Target, a transglutaminase superfamily protein from an unclassified Isoptericola: MSPRRQVGGLLRAARSGLVYLVAETGLRTVGLRRTAAVLGLRLGGAPGTTPRAAFDTARLTAGELRRLRIDRRVLRLRWVNGTCLRTALVLGHSLRSRDPQIVLGVRRDDGGHIRAHAWLRIDGTDLDPEGAAWLYREFEQAQTTGGSA

Starting design, a minibinder of 93 residues: SKKNISKKLIKIMKKFAKKFAKEFAKVLENIDDDFEDIFNKSPDFKKIFKDFDKETKGEGEEVDFVVQYYDGTLTVYFKTKNGSLKFTFKLPD

Structure prediction before any mutation:
Amino acid sequence: MSPRRQVGGLLRAARSGLVYLVAETGLRTVGLRRTAAVLGLRLGGAPGTTPRAAFDTARLTAGELRRLRIDRRVLRLRWVNGTCLRTALVLGHSLRSRDPQIVLGVRRDDGGHIRAHAWLRIDGTDLDPEGAAWLYREFEQAQTTGGSA
Amino acid sequence: SKKNISKKLIKIMKKFAKKFAKEFAKVLENIDDDFEDIFNKSPDFKKIFKDFDKETKGEGEEVDFVVQYYDGTLTVYFKTKNGSLKFTFKLPD
């Protein structure tokens, strides 16, 4: 590995670590909405908000994919609190030019335990490294207040 | 569809969704660590879930739910053997 590649890798990892520290500090001090805004994300909600499919990562550039890979490596470090919220914030910051939104979901699993999760929504599709967002998707048979028969 | 869900069950669902939305609004600004723990360990959320389970069991019903929160809006989706229903709440900023 050349010295230039080693320095580039370290700088990208340091940037991911800094974004994580902003996310961690923000969540502890000013809450999710303001932290997301500082990092360039919105808390959910876009026109046509019926999420049905996983985000197609083929739409990402090679640079974006590399950034996300490094972000995920940093978030998996033993000393890093890589929860789903911190993961959504860090990855969302890396993809901020795509207007990502944070979605929060709560459900009950088959054992009766409450599960909660956070992920990204981009252009009405879900980006979730854990692959669990589909469990929290809107039921199509659910009625809206204005749409009930 | 809604037409197959009893009025008593709809009241139980609405009561749960309102209470959930109220408690969720209180904790939203303080989501910090594993926010799953908020729902499993908080006495207030535990009571909401316990009351819901007791009331639905009293009606002989199994009811699944999913909640989503985005952009100030909380939506609670319910599914039963007889149909589905949802309630939507705009939460304070």
């Amino acid at each position: 590995m050349s010295p230039r590649r080693q320095v580039g890798g370290l700088l990208r990892a340091a940037r991911s670590g800094l974004v994580y520290l902003v996310a961690e500090t923000g969540l502890r001090t000013v809450g999710l909405r303001r932290t997301a805004a500082v990092l360039g994300l919105r808390l959910g909600g876009a026109p046509g908000t019926t999420p049905r499919a996983a985000f197609d990562t083929a739409r990402l550039t090679a640079g974006e994919l590399r950034r996300l890979r490094i972000d995920r490596r940093v978030l998996r470090l033993r000393w890093v609190n890589g929860t789903c919220l911190r993961t959504a914030l860090v990855l969302g910051h890396s993809l901020r030019s795509r207007d990502p939104q944070i979605v929060l979901g709560v459900r009950r699993d088959d054992g009766g335990h409450i599960r909660a999760h956070a992920w990204l929504r981009i252009d009405g599709t879900d980006l979730d490294p854990e692959g669990a967002a589909w469990l929290y998707r809107e039921f199509e048979q659910a009625q809206t207040t204005g749409g009930s028969a | 569809s809604k037409k197959n869900i009893s009025k008593k069950l709809i009241k139980i669902m609405k009561k749960f969704a309102k209470k959930f939305a109220k408690e969720f609004a209180k904790v939203l600004e303080n989501i910090d660590d594993d926010f799953e723990d908020i729902f499993n360990k908080s006495p207030d959320f535990k009571k909401i879930f316990k009351d819901f389970d007791k009331e639905t069991k009293g009606e002989g019903e199994e009811v699944d739910f999913v909640v989503q929160y985005y952009d100030g809006t909380l939506t609670v989706y319910f599914k039963t053997k007889n149909g589905s229903l949802k309630f939507t709440f705009k939460l304070p900023d």

The site centred on the target strands carrying L104, V106, I114 and A116, a hydrophobic surface bordered by arginines such as R28, R86, R108 and R121. The binder's first strand paired with the target backbone, binder V67 with target V106 and binder Y69 with target L104, while its second helix laid F35 and F39 over the hydrophobic surface. The binder's sheet also met the target stretch from Y136 to T144. All structures and effects given here came from a structural model and, although likely, have not been checked by experiment.

Each variant was made from, and compared with, the working design, the best one up to that point. Variant 1 introduced F24→R/D71→L into the starting design, and predicted affinity fell sharply. The model could not place the binder reliably, so there were no new contacts to examine. Binder F24 had grazed target L104, and binder D71 had made a backbone hydrogen bond with target L43. A charge near the hydrophobic surface may have been costly, but either substitution could have been responsible.

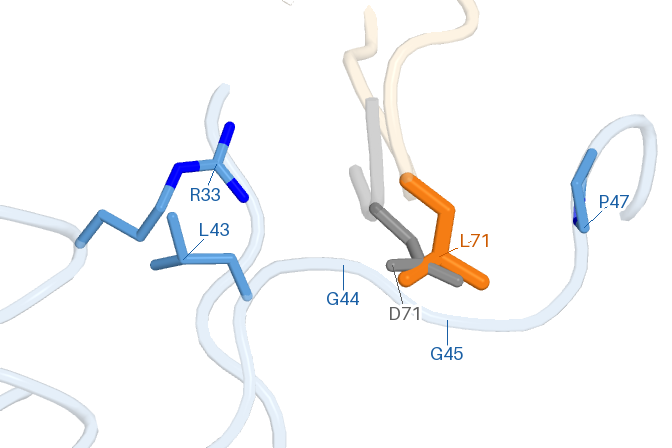
D71→L near target L43, G44 and G45, with the old side chain gray, the new one orange and target residues blue. Throughout, dashed lines are the polar contacts of just the one model drawn; the discussion ignores those that don't recur across predictions.

Variant 2, K2→N/K79→Y, left predicted affinity about the same and was not kept. On the binder's second strand, tyrosine rested against target F139 as lysine had, so the ring apparently added little. Binder position 2 lost only a marginal contact with target Q143.

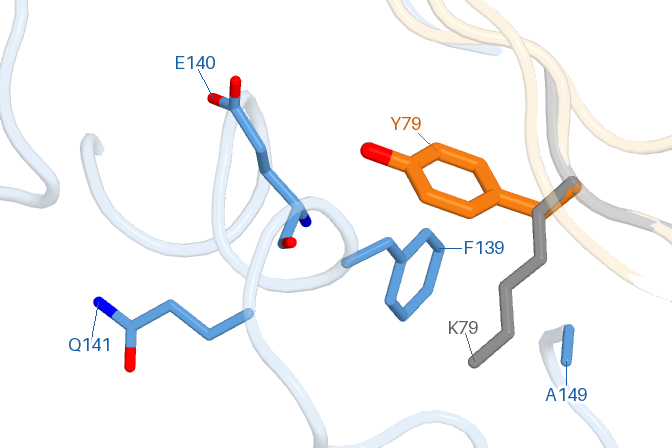
K79→Y beside target F139 and E140.

For variant 3, E29→D/F65→W, the predicted effect was positive. In the binder's first helix, E29 had only skirted the target, whereas the shorter D29 formed a salt bridge with target R33. On the first strand, F65 had leaned on target R108, and the larger tryptophan also covered target V106, R107 and I114. Either gain could explain the result, and the pair was carried forward into the working design.

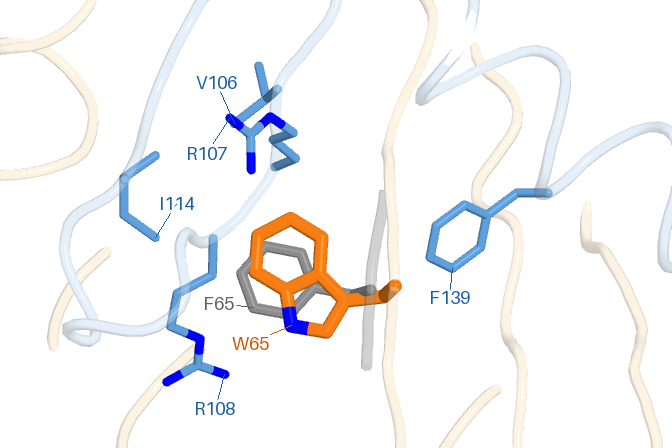
F65→W among target V106, R107, R108 and I114.

Variant 4 carried I31→Q/Q68→F and was predicted to be roughly neutral. Binder residue 31 exchanged a contact with target L32 for a hydrogen bond to the backbone of target T29. Binder residue 68 gave up its hydrogen bond to target R121 and reached target Y136 and E140. Gains and losses may have cancelled, and neither substitution was kept.

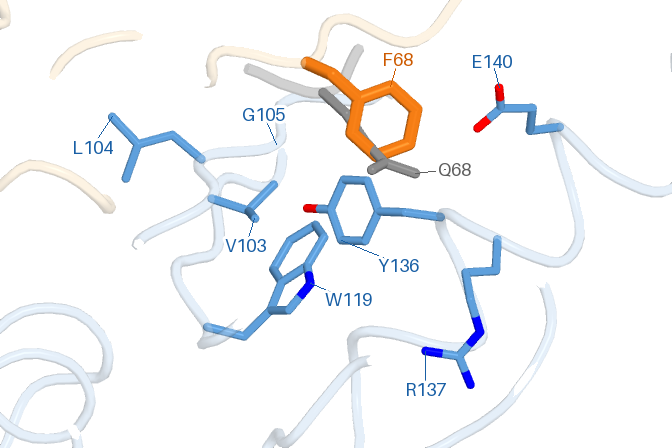
Q68→F with target W119, Y136 and E140.

With F35→Y/V67→I, variant 5 showed no clear change in predicted affinity and was set aside. Binder Y35 stayed against target L104, A116 and H117 and added hydrogen bonds to the backbone of target G105 and H117, while binder I67 preserved the strand pairing. A buried hydroxyl must give up water, so its new bonds may only have repaid that cost.

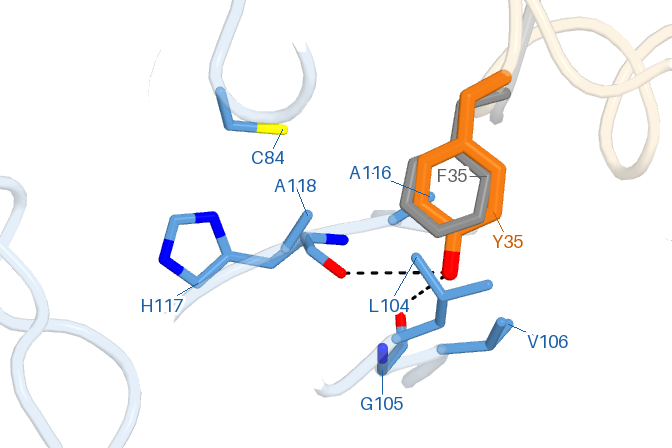
F35→Y beside target L104, G105, A116 and H117.

Variant 6, K3→S/F24→E/F39→I/D53→A, was far less likely to bind, by the model, which found no dependable arrangement for the complex. Binder F39 had covered target V106, I114 and A116, binder D53 had paired with target R108, and binder K3 had lacked a lasting partner. As in variant 1, a charge replaced binder F24, which was suggestive but could not be separated from the other changes.

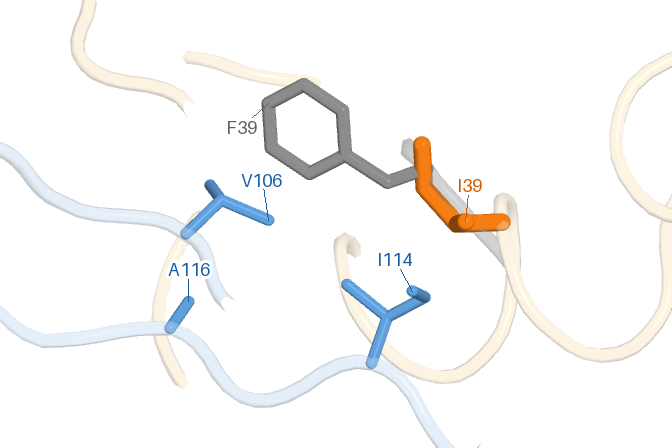
F39→I with target V106, I114 and A116.

Variant 7 made the single substitution I31→P, and predicted affinity rose. This binder loop residue moved from target L32 to target T29. Nearby, binder D32 gained a backbone hydrogen bond with target L27 and binder L28 met target R33, although the salt bridge from binder D33 to target R86 was lost. Proline restricts the backbone and may have favored a loop shape that suited the target helix. The variant became the working design.

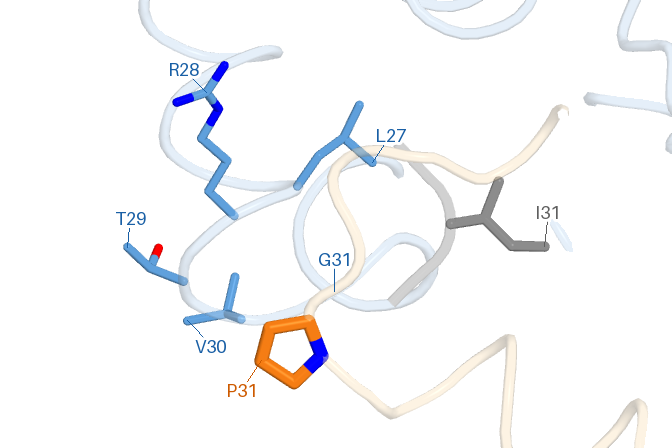
I31→P near target L27, R28 and T29, with the old binder laid onto the new pose.

Variant 8, D33→E/F35→Y/Y69→H/F78→L, was predicted to destabilize the complex. Binder D33 had engaged target R28 and R86, but E33 held neither. Binder H69 kept the strand pairing yet lost side-chain contact with target L104. Contacts at binder positions 35 and 78 hardly changed, and F35→Y had been tolerated before, so positions 33 and 69 were the likelier causes.

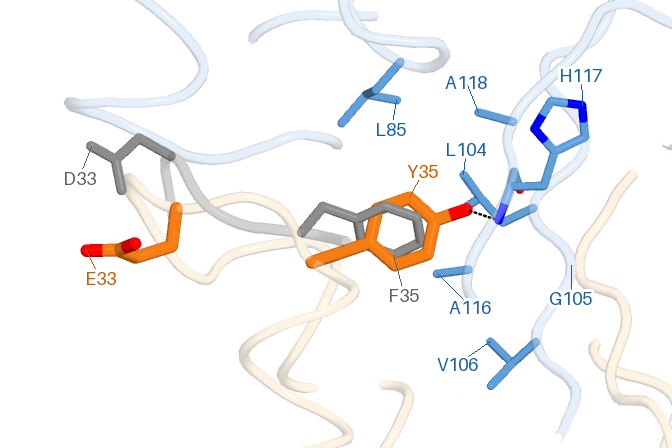
F35→Y and D33→E, with target L85, L104 and A116.

Predicted affinity held steady in variant 9, D64→N, which was not kept. Both side chains lay against target F139 from the binder's first strand, suggesting that this contact did not need a charge.

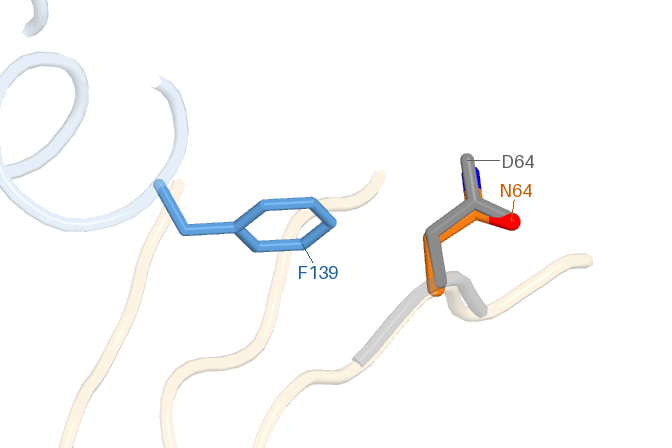
D64→N next to target F139.

Variant 10 combined D32→F/Q68→I/Y70→E/D93→N, and its predicted affinity was higher. Binder F32 retained the backbone bond to target L27 and added hydrophobic contact with target L27, L32 and L85. Binder I68 traded hydrogen bonds to target R121 and E140 for contact with target Y136 and R137. Where binder Y70 had simply lain against the surface, E70 formed salt bridges with target R52, R121 and R137, despite the nearby negative charge of target E140. Binder residue 93 stayed peripheral. Better hydrophobic cover and charge matching were both plausible causes, and all four substitutions entered the working design.

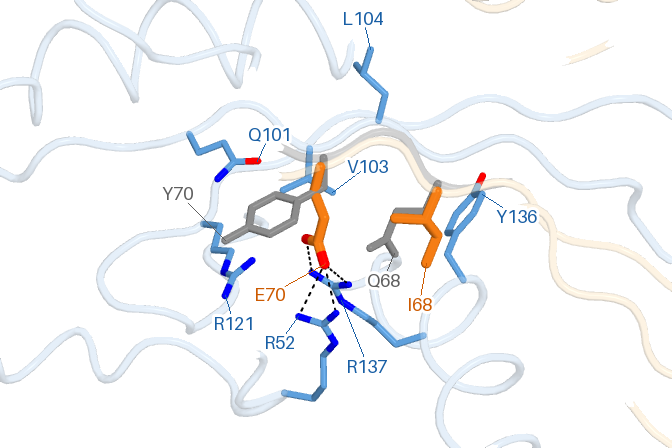
Y70→E and Q68→I among target R52, R121, Y136 and R137.

In variant 11, K79→V had essentially no predicted effect and was not adopted. Valine met target F139, as lysine and tyrosine had, so this binder position seemed to accept quite different side chains.

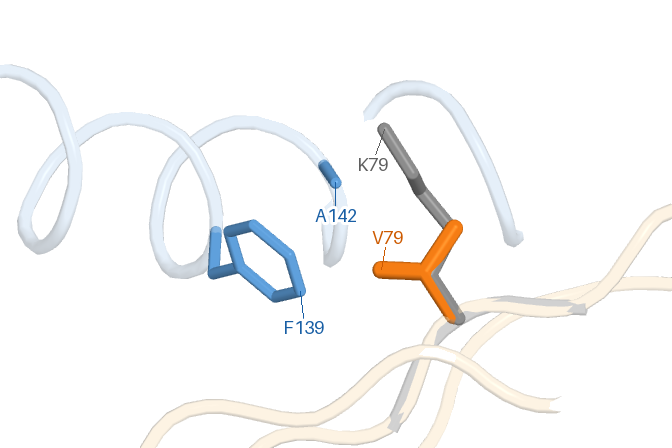
K79→V near target F139 and A142.

Variant 12, L28→I/K86→F, had lower predicted affinity. Binder I28 kept leucine's contacts with target L32, R33 and L43, and binder F86, on the third strand, settled against target Q143 and T145. These local contacts did not explain the decline, although elsewhere binder D71 lost its salt bridge with target R121.

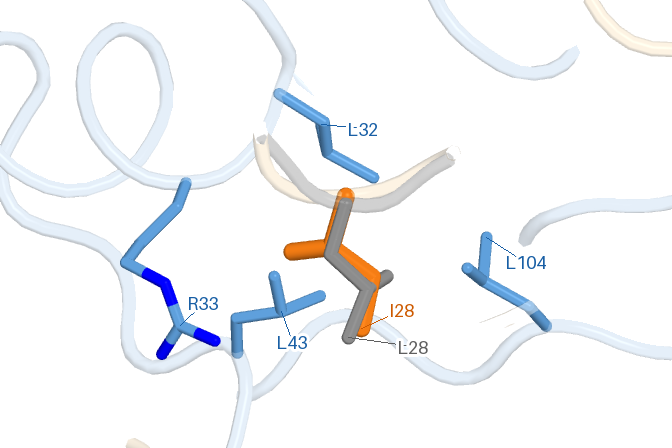
L28→I with target L32, R33 and L43.

Variant 13, D33→Q/E36→T/D53→N/Y69→F, was about as likely to bind as the working design, by the model, and did not replace it. Salt bridges to target R28, R86, R108 and R115 disappeared, but binder Q33, T36 and N53 still made hydrogen bonds with the target. Binder F69 reproduced tyrosine's contacts with target L43 and L104. Those charges and the tyrosine hydroxyl therefore appeared dispensable, at least in this combination.

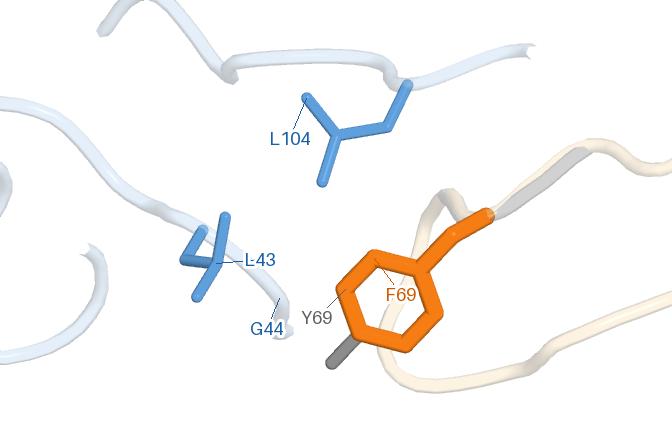
Y69→F beside target L43, G44 and L104.

For variant 14, L28→I/F35→W/Y69→H/K86→P, the predicted effect was strongly negative. The binder shifted on the target, its residues 28 and 69 lost their backbone pairing, and its loop at 31 to 33 lost contacts as well. Binder W35 no longer reached target L85. Tryptophan may have been too bulky, and proline may have disturbed the binder's third strand. L28→I and Y69→H had also appeared in earlier unfavorable variants, so no single cause stood out.

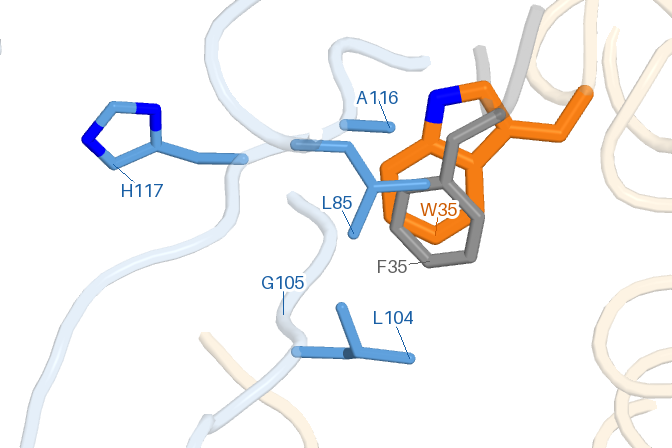
F35→W among target L85, L104 and A116.

Variant 15, S1→D/F20→K/F39→W/G72→I, was predicted to destabilize the complex greatly, and no trustworthy binding geometry emerged. Binder F20 and F39 had both touched target V106, while binder S1 and G72 had been at the fringe. A charge or extra bulk on the hydrophobic surface could have been responsible, as could the loss of a flexible glycine between the binder's strands.

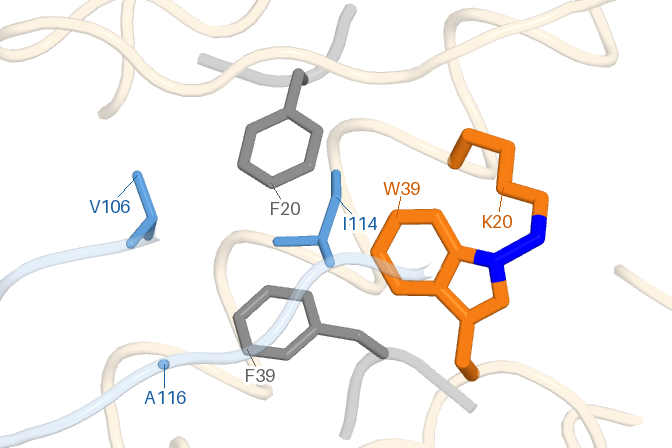
F39→W and F20→K near target V106, I114 and A116.

With F20→Q/N40→D/V66→A/E70→D in variant 16, predicted affinity scarcely moved, and the working design stood. Binder Q20 and D40 let go of target V106 and I114, respectively, so those contacts seemed not to be essential. Binder A66 still met target Y136 and F139. The shorter binder D70 lost target R137 but kept salt bridges with target R52 and R121 and hydrogen-bonded to target Q101, suggesting that either acid could serve.

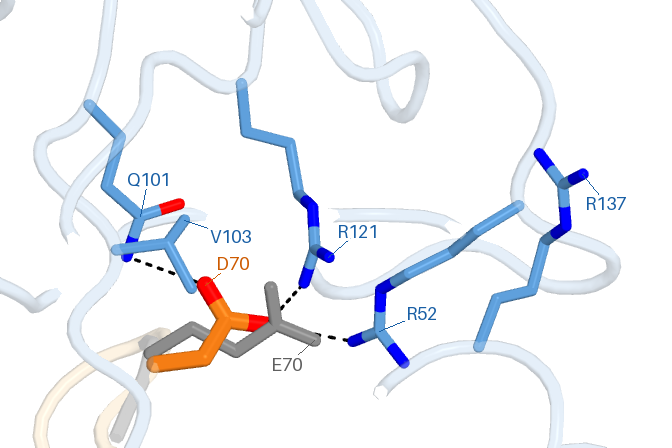
E70→D with target R52, Q101, R121 and R137.

Variant 17, W65→F/I68→Q/E70→Y/N93→D, restored four starting residues, and predicted affinity fell steeply. Binder Y70 lay against target G44 and G45, without the salt bridges of E70. Binder F65 still reached all of tryptophan's partners, and binder Q68 and D93 each made a hydrogen bond, but binder F35 lost target L85 and L104. Removing the acid from the arginine cluster was a plausible cause, though it was not tested alone.

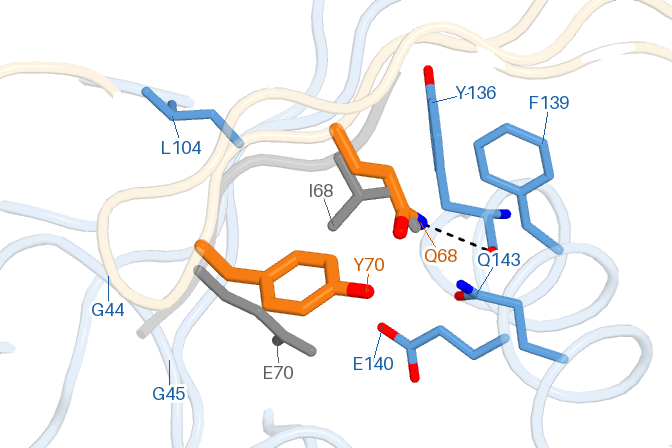
E70→Y and I68→Q with target G44, G45 and Y136.

Variant 18, F20→P, was much less likely to bind, by the model, which gave no convincing placement for the binder. Losing the contact with target V106 was probably not the reason, since glutamine had lost it in variant 16 with little predicted effect. Proline lacks a backbone amide hydrogen and more likely disrupted the binder's first helix.

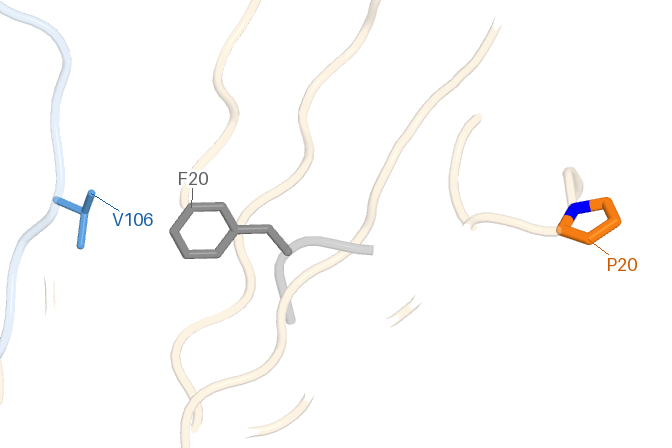
F20→P near target V106, with the variant laid onto the earlier design's pose.

The best design overall was variant 10, whose predicted affinity was far higher than that of the start. It had accumulated E29→D/I31→P/D32→F/F65→W/Q68→I/Y70→E/D93→N, and its interface was modelled with confidence.

Final design: SKKNISKKLIKIMKKFAKKFAKEFAKVLDNPFDDFEDIFNKSPDFKKIFKDFDKETKGEGEEVDWVVIYEDGTLTVYFKTKNGSLKFTFKLPN

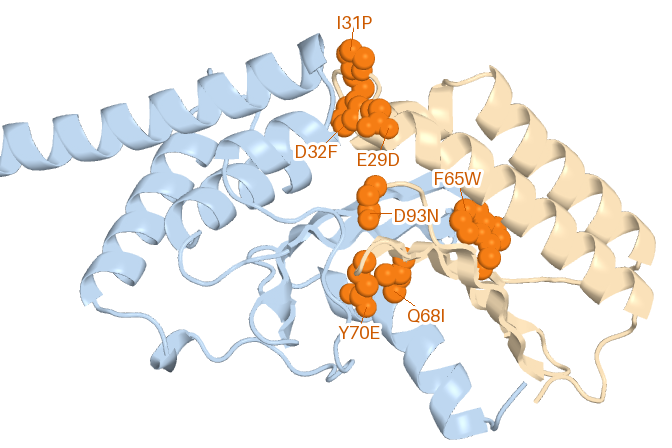
The whole final complex, with the target pale blue, the binder pale orange and the side chains that differ from the start as orange spheres.

The predictions favored a binder that paired a strand with target L104 and V106 through positions 69 and 67, and covered the adjoining hydrophobic surface with aromatic side chains. In the binder, that meant phenylalanine or tyrosine at 35 and 69, phenylalanine at 24 and 39, and tryptophan at 65. Around target L27 to R33, they favored binder leucine at 28, aspartate at 29, proline at 31 and phenylalanine at 32. They also favored an acid at binder position 70, facing target R52 and R121. Among the gains, only that of proline at 31 was isolated by a single substitution.

Binder positions 64 and 79 were tolerant, and neutral polar residues could stand in for the acids at 33, 36 and 53. The predictions argued most directly against proline at binder position 20, within the first helix. With less certainty, because these changes came in groups, they also disfavored a charge at 24, lysine at 20, isoleucine at 28, tryptophan at 35, histidine at 69, and isoleucine or tryptophan at 39.